Shaping a nanobody against an adhesin regulator

A tryptophan on a helix marks this site on the target, adhesin biosynthesis transcription regulatory protein. Every structure and binding verdict here is a prediction from a modeled interface, not a measurement.

Target: MKKLRGIPLPEEKQGLVRYTCLCYRDLPKYTQEKIQRLCCEAGGAYSAALWEVMCTRETVTAIALRHHVGESTLYRARKEFYVRWFRKR

Starting nanobody: QVQLQESGGGLVQPGGSLRLSCAASGGTLDDYEASWVRQAPGEGREWVSSILSTGNPTFYADSVKGRFTIARDNVKNTLYLLMDSLKSDDTAVYYCAKKSTDRYGYSSEHWGQGTQVTVSS

Backbone model:
Amino acid sequence: MKKLRGIPLPEEKQGLVRYTCLCYRDLPKYTQEKIQRLCCEAGGAYSAALWEVMCTRETVTAIALRHHVGESTLYRARKEFYVRWFRKR
Amino acid sequence: QVQLQESGGGLVQPGGSLRLSCAASGGTLDDYEASWVRQAPGEGREWVSSILSTGNPTFYADSVKGRFTIARDNVKNTLYLLMDSLKSDDTAVYYCAKKSTDRYGYSSEHWGQGTQVTVSS
Repeated sequence: MKKLRGIPLPEEKQGLVRYTCLCYRDLPKYTQEKIQRLCCEAGGAYSAALWEVMCTRETVTAIALRHHVGESTLYRARKEFYVRWFRKR
Repeated sequence: QVQLQESGGGLVQPGGSLRLSCAASGGTLDDYEASWVRQAPGEGREWVSSILSTGNPTFYADSVKGRFTIARDNVKNTLYLLMDSLKSDDTAVYYCAKKSTDRYGYSSEHWGQGTQVTVSS
């Protein structure tokens, strides 16, 4: 997995988050609920778009176009999603 | 062409419950994203809740989290919004909205005509 610039996490933590989300369908319920919650917290009205960014292999460009939202909005939400993953509730 | 029809709105006291329905025809609700959006008098539209067909994740606005539940019945081709613990701030017209990709790959969004929910004592 390629490290994302601008996200203040080491590659291993970024990889943990990304590959966990890509396995969404196979995750236990409480982990699926965490992903859904973080999408809402980081993405607000764009929660569904952010879920696709994290849990599918579609490009941010395609997702942004489909949801009528700017790419920069999704990049910002993605960064927040990664950071929030490791915060205590 | 997909057509959406909401129902189940009405007048309810604070603390009450309602179930909204959105029946779809001319297309399926389970092909991408289905959502509930509401609009109070004199206000803009406010996103309430969404469900995606991929993985079936659900999402809620902070203002309704823990009180509202979105559900989709693919057999009846119907989207639901189960609303509990209703407050006066929930008074609005509730719209069902659906995003689809057409056969040419273009995204489209379809809206119902809305159903009125009024929460007052």

Numbering is sequential along each chain, rather than by antibody convention. Initially, the binder's CDR2 residues L52, T54, P57 and F59 surround that tryptophan, target W51. Binder Y32, in CDR1, meets a polar patch formed by target E52, R66 and H67.

Q: S100V and G105Q alter CDR3 residues that have no lasting contact with the target. How does this variant fare against the starting design?

A: It is predicted to fare better and becomes the incumbent, the best design so far and the base for new mutations. Neither new residue holds a steady contact, so the interface does not explain the gain, and neither mutation can be credited alone.

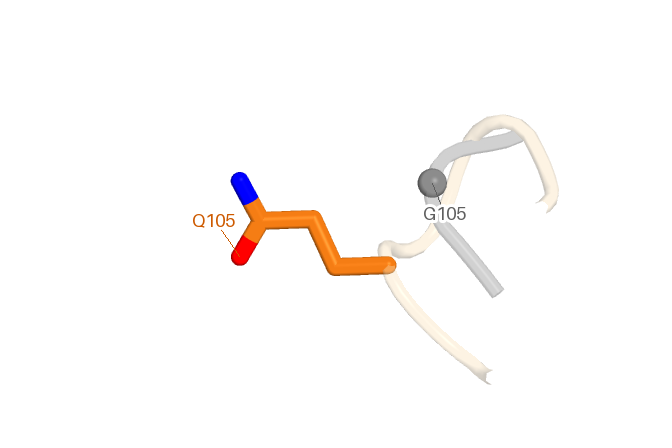
G105Q is shown with the old residue gray and the new orange; target residues, blue in other close-ups, are too distant to draw. Each close-up shows one of several predicted models, with close polar atoms joined by dashes; the text follows the consensus of the predictions, so the two can differ.

Q: Binder L52 rests against target A48, W51 and E52. Is it true that the L52T variant and the incumbent should bind about equally?

A: False; predicted binding is far worse. The variant has no reliable pose, perhaps because the shorter, more polar threonine cannot cover that largely nonpolar surface.

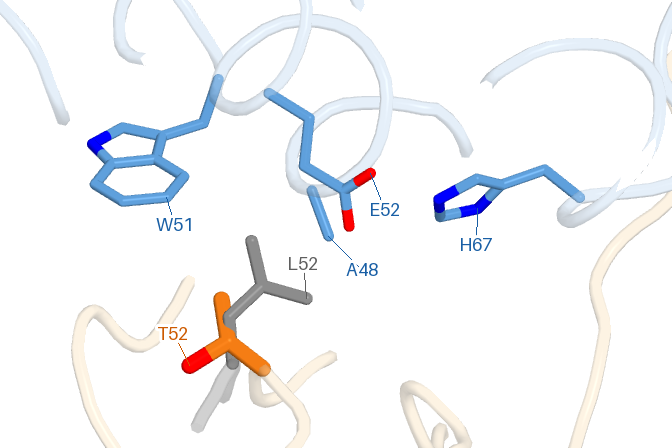
L52T is shown with target A48, W51, E52 and H67.

Q: F59L replaces the CDR2 ring lying against target C39, C40, S47, A48 and W51. True or false: this variant would outperform the incumbent?

A: False, it is expected to underperform badly. Its placement becomes uncertain. Leucine is still hydrophobic, but probably lacks the broad, flat face needed to span these helical residues.

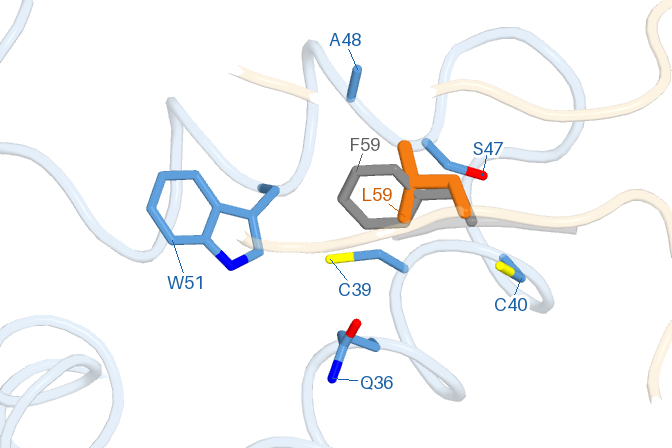
F59L is overlaid on the earlier pose, near target C39, C40, A48 and W51.

Q: Binder Y32 touches target R66 and H67 and hydrogen-bonds to the R66 backbone. Should I expect Y32Q to boost binding?

A: No, expect a steep decline. Glutamine keeps only the packing against R66. Binder E33 now meets target H67, but binder T54 leaves target W51 and binder T58 loses its hydrogen bond to target Q36, suggesting that the tyrosine helps seat the whole interface.

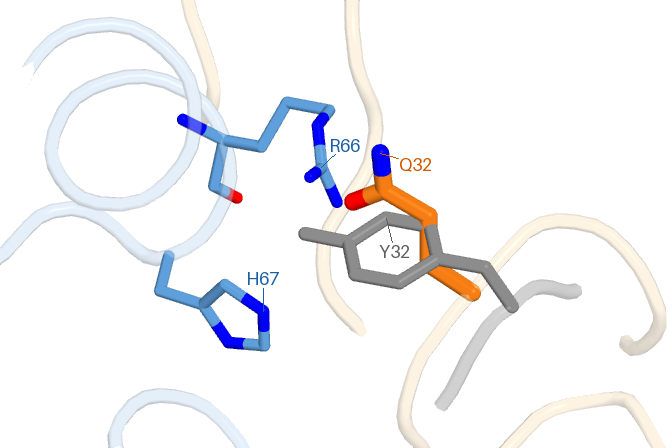
Y32Q is shown with target R66 and H67.

Q: In CDR2, G55 grazes target Y24, R25 and W51, while P57 sits against target Q36 and W51. How does a variant combining G55Y and P57W fare?

A: It is predicted to fare much worse, with no dependable pose. The large rings may crowd the site, though their effects cannot be separated.

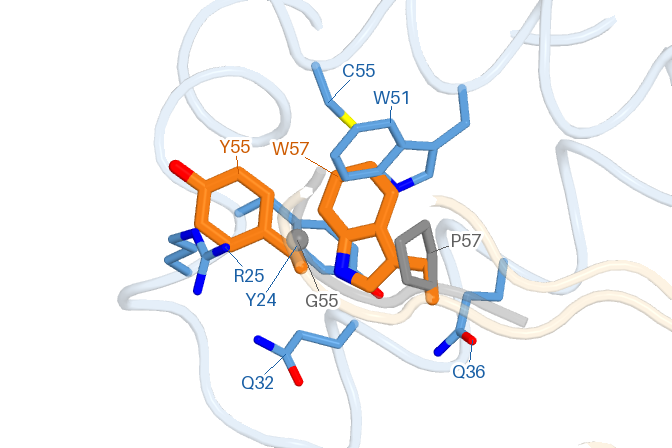
G55Y and P57W are overlaid on the earlier pose, near target Y24, R25, Q36 and W51.

Q: F59W enlarges the ring that meets target C39, C40, S47, A48 and W51. Does the claim that binding stays about equal hold?

A: No; computed binding is far weaker, and no convincing pose emerges. With leucine also losing, this space seems closely matched to phenylalanine.

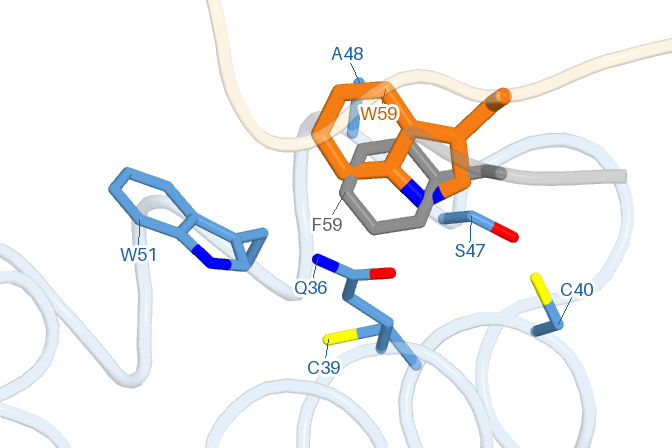
F59W is shown with target C39, C40, S47, A48 and W51.

Q: Binder T54 leans on target W51. True or false: the T54I variant would outperform the incumbent?

A: True, it is predicted to, and T54I is carried forward. Isoleucine touches the same tryptophan, and its hydrocarbon side chain probably suits the indole ring better than threonine's hydroxyl does.

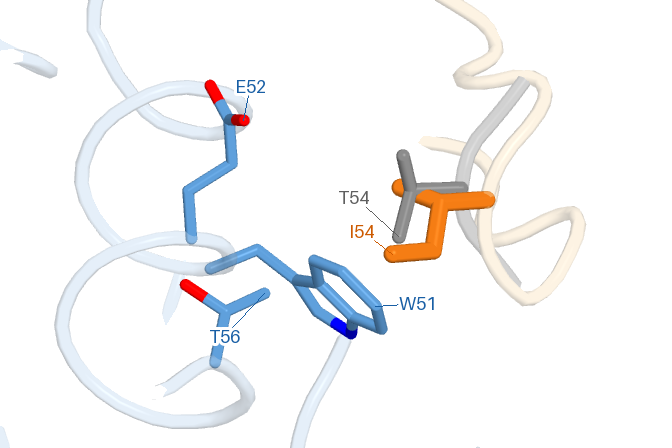
T54I is shown with target W51, E52 and T56.

Q: Binder G55 skims target Y24 and W51, and Y106 in CDR3 brushes target L65. Should I expect G55I with Y106V to boost binding?

A: No, expect a decline. I55 settles against target Y24 and R25, and binder Q105 gains a hydrogen bond to target R66, but V106 has no stable contact. Isoleucine may be too bulky, or the lost tyrosine may matter; the pair leaves this open.

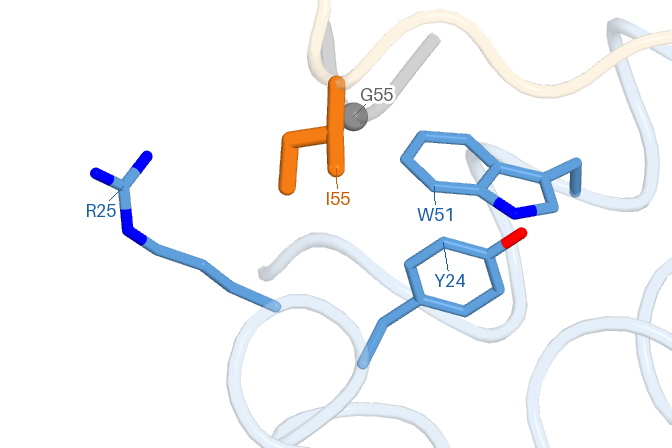
G55I is shown with target Y24, R25 and W51.

Q: Binder Y32 now packs against and hydrogen-bonds to target E52, R66 and H67. How does Y32P fare?

A: It fares worse in the prediction. Proline touches only R66, and binder S107 loses its hydrogen bond to target H68. Binder E33 gains contact with target A48 and H67, and binder K99 bonds to the H67 backbone, apparently without making up for the tyrosine.

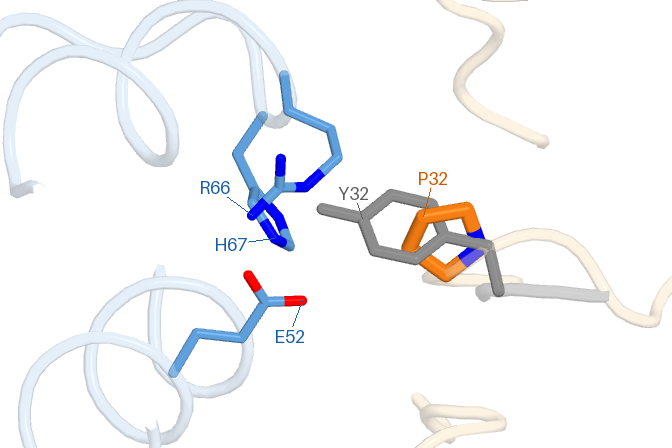
Y32P is shown with target E52, R66 and H67.

Q: F59L returns, now alongside I54, where F59 contacts target Q36, C39, C40, S47, A48 and W51. Is it true that variant and incumbent should bind about equally?

A: False; modeled binding is again far worse, with no settled pose. The isoleucine nearby does not appear to compensate for the missing ring.

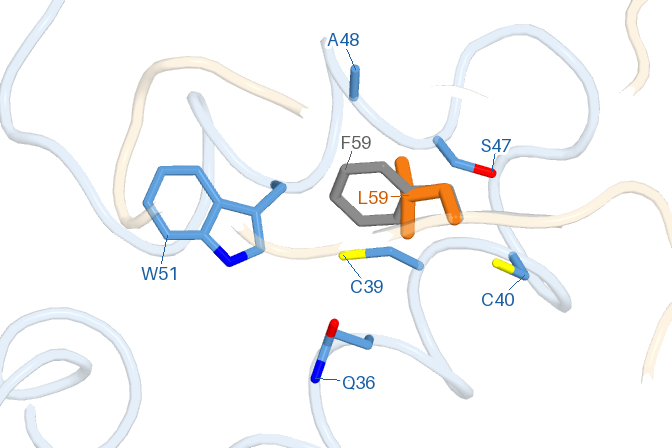
F59L is overlaid on the earlier pose, near target Q36, C39, C40 and W51.

Q: Y32M replaces the tyrosine bonded to target E52, R66 and H67, and L52V shortens the leucine against target A48 and W51. True or false: together they would outperform the incumbent?

A: False, they are predicted to fall far behind. The variant cannot be placed reliably. Lost hydrogen bonds, reduced nonpolar coverage or both could be responsible.

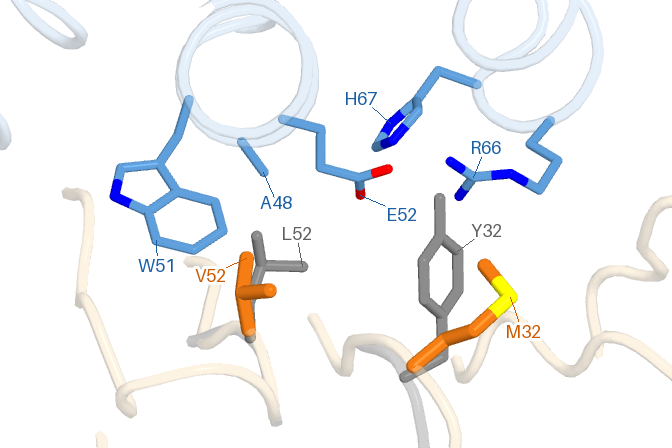
Y32M and L52V are shown with target A48, W51, E52, R66 and H67.

Q: E33, in CDR1, only brushes target A48 and H67. Should I expect E33I to boost binding?

A: No, expect a large drop. Isoleucine fits against both, but neighboring binder Y32 loses contact with target E52 and its hydrogen bond to target R66. The added packing seems to disturb more valuable polar interactions.

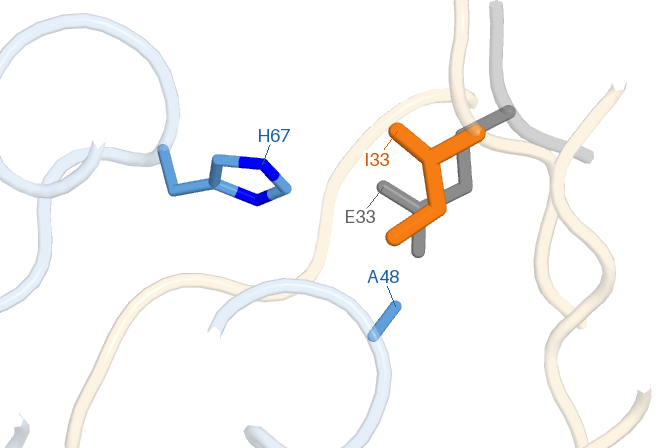
E33I is shown with target A48 and H67.

Q: P57Q replaces the CDR2 proline resting on target Q36 and W51. How does it compare with the incumbent?

A: It is predicted to do far worse, and its pose is unresolved. Proline probably supplies both compact packing and a loop rigidity that glutamine lacks.

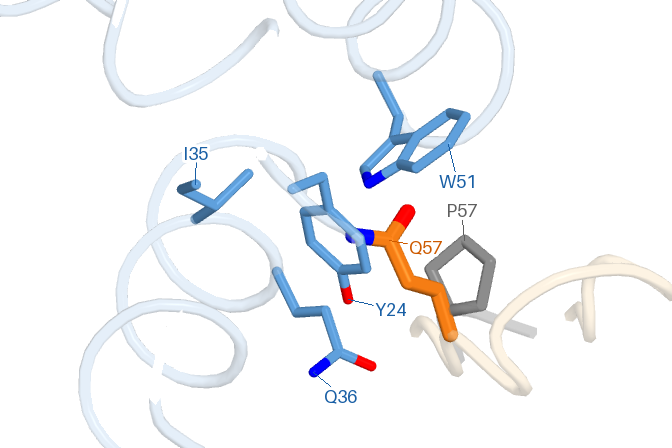
P57Q is overlaid on the earlier pose, near target Y24, I35, Q36 and W51.

Q: Q105, in CDR3, lightly touches target A62, L65 and R66. Does the claim that Q105Y leaves binding about equal hold?

A: Yes, predicted binding is about equal, and the incumbent keeps Q105. Tyrosine makes the same glancing contacts, suggesting a peripheral position.

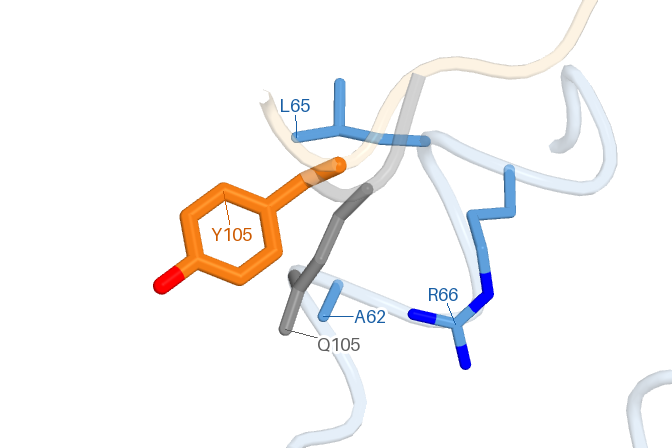
Q105Y is shown with target A62, L65 and R66.

Q: K99, in CDR3, just reaches target R66, H67 and H68. True or false: K99S would outperform the incumbent?

A: False, it is expected to underperform by a wide margin. Serine only grazes H67, and binder S107 loses its hydrogen bonds to target H68 and the R66 backbone. The lysine may help hold CDR3 in position.

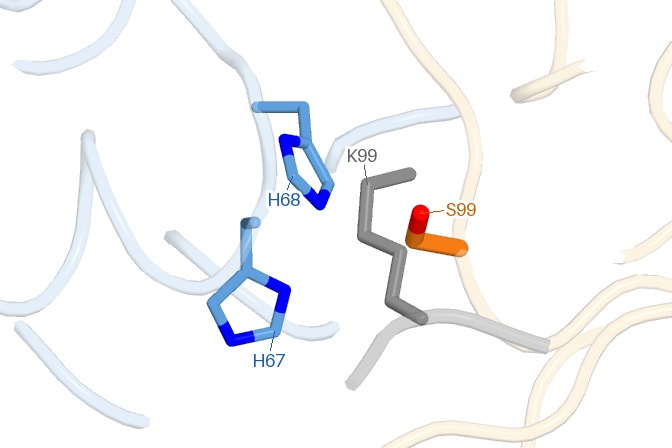
K99S is shown near target H67 and H68, with the old binder overlaid on the new pose.

Q: Y32R puts a positive charge where tyrosine bonds to target E52, R66 and H67. Should I expect a boost?

A: No, a decline is predicted. Arginine forms salt bridges with target E52 and E58 but lies against the like-charged R66. Binder E33 gains packing with target A48 and H67, while binder S107 trades its hydrogen bond to target H68 for simple contact. Repulsion and lost hydrogen bonds may outweigh the salt bridges.

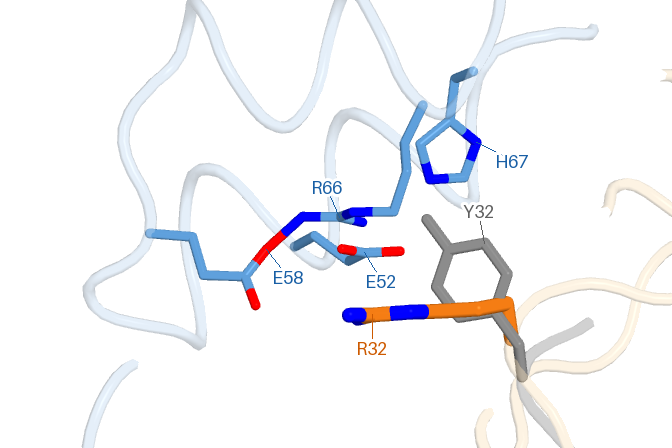
Y32R is shown with target E52, E58, R66 and H67.

Q: G55A adds a methyl group where glycine scarcely reaches target Y24 and W51. How does this variant fare?

A: It is predicted to fare better and becomes the incumbent. Alanine nestles against target Y24, R25 and W51, probably filling a small gap. The larger residues tried here came with other mutations, so the size limit is uncertain.

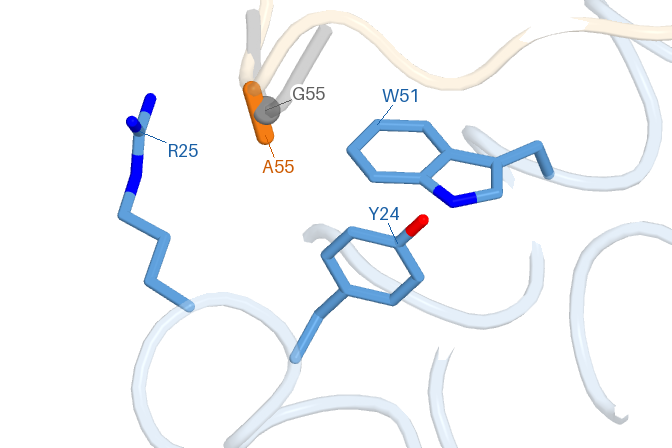
G55A is shown with target Y24, R25 and W51.

Q: T101, in CDR3, makes faint contact with target R66. Is it true that T101V and the incumbent should bind about equally?

A: True, they are about level in the prediction, so T101 stays. Valine sits more fully against R66, but the extra contact brings no clear benefit.

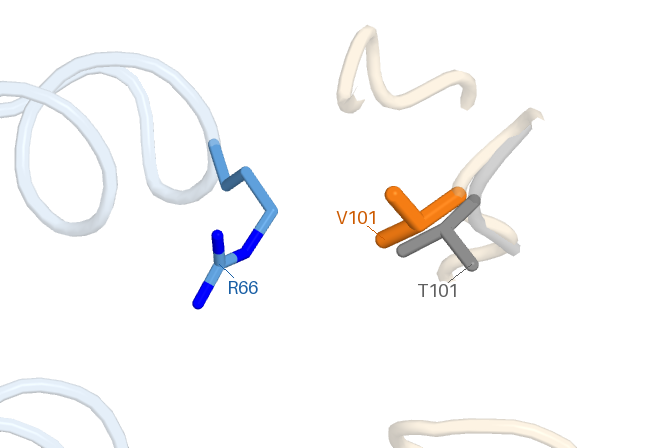
T101V is shown with target R66.

The best design overall carries T54I, G55A, S100V and G105Q. Its interface is modeled with confidence, and it is predicted to bind far better than the start.

Final nanobody: QVQLQESGGGLVQPGGSLRLSCAASGGTLDDYEASWVRQAPGEGREWVSSILSIANPTFYADSVKGRFTIARDNVKNTLYLLMDSLKSDDTAVYYCAKKVTDRYQYSSEHWGQGTQVTVSS

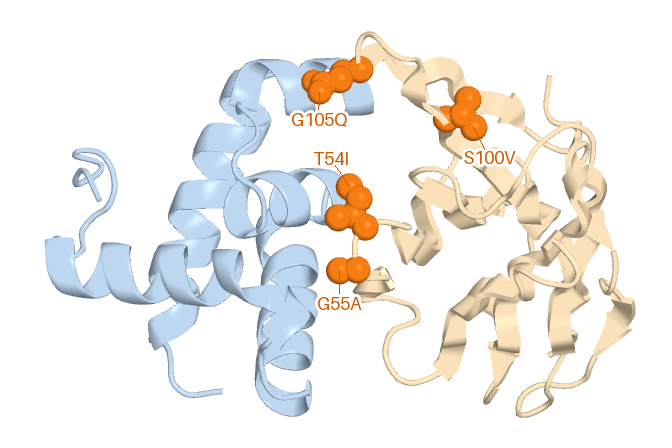
The final complex shows the target in pale blue, the binder in pale orange and the mutated side chains as orange spheres.

The predictions favor a closely fitted nonpolar CDR2 around target W51: leucine at binder position 52, isoleucine at 54, alanine at 55, proline at 57 and phenylalanine at 59. Alongside these, binder T58 hydrogen-bonds to target Q36, and framework W47 covers target G44 and A45. At the polar patch, they favor binder Y32 bonding to target E52, R66 and H67, with binder E33 and K99 retained and binder S107 bonding to target R66 and H68. Binder V100 and Q105 are favored as a pair, for reasons the contacts leave unexplained.

The predictions argue against resizing binder F59, putting polar residues in place of L52 or P57, or replacing Y32. They also caution against adding packing or salt bridges at the expense of the hydrogen bonds around target R66.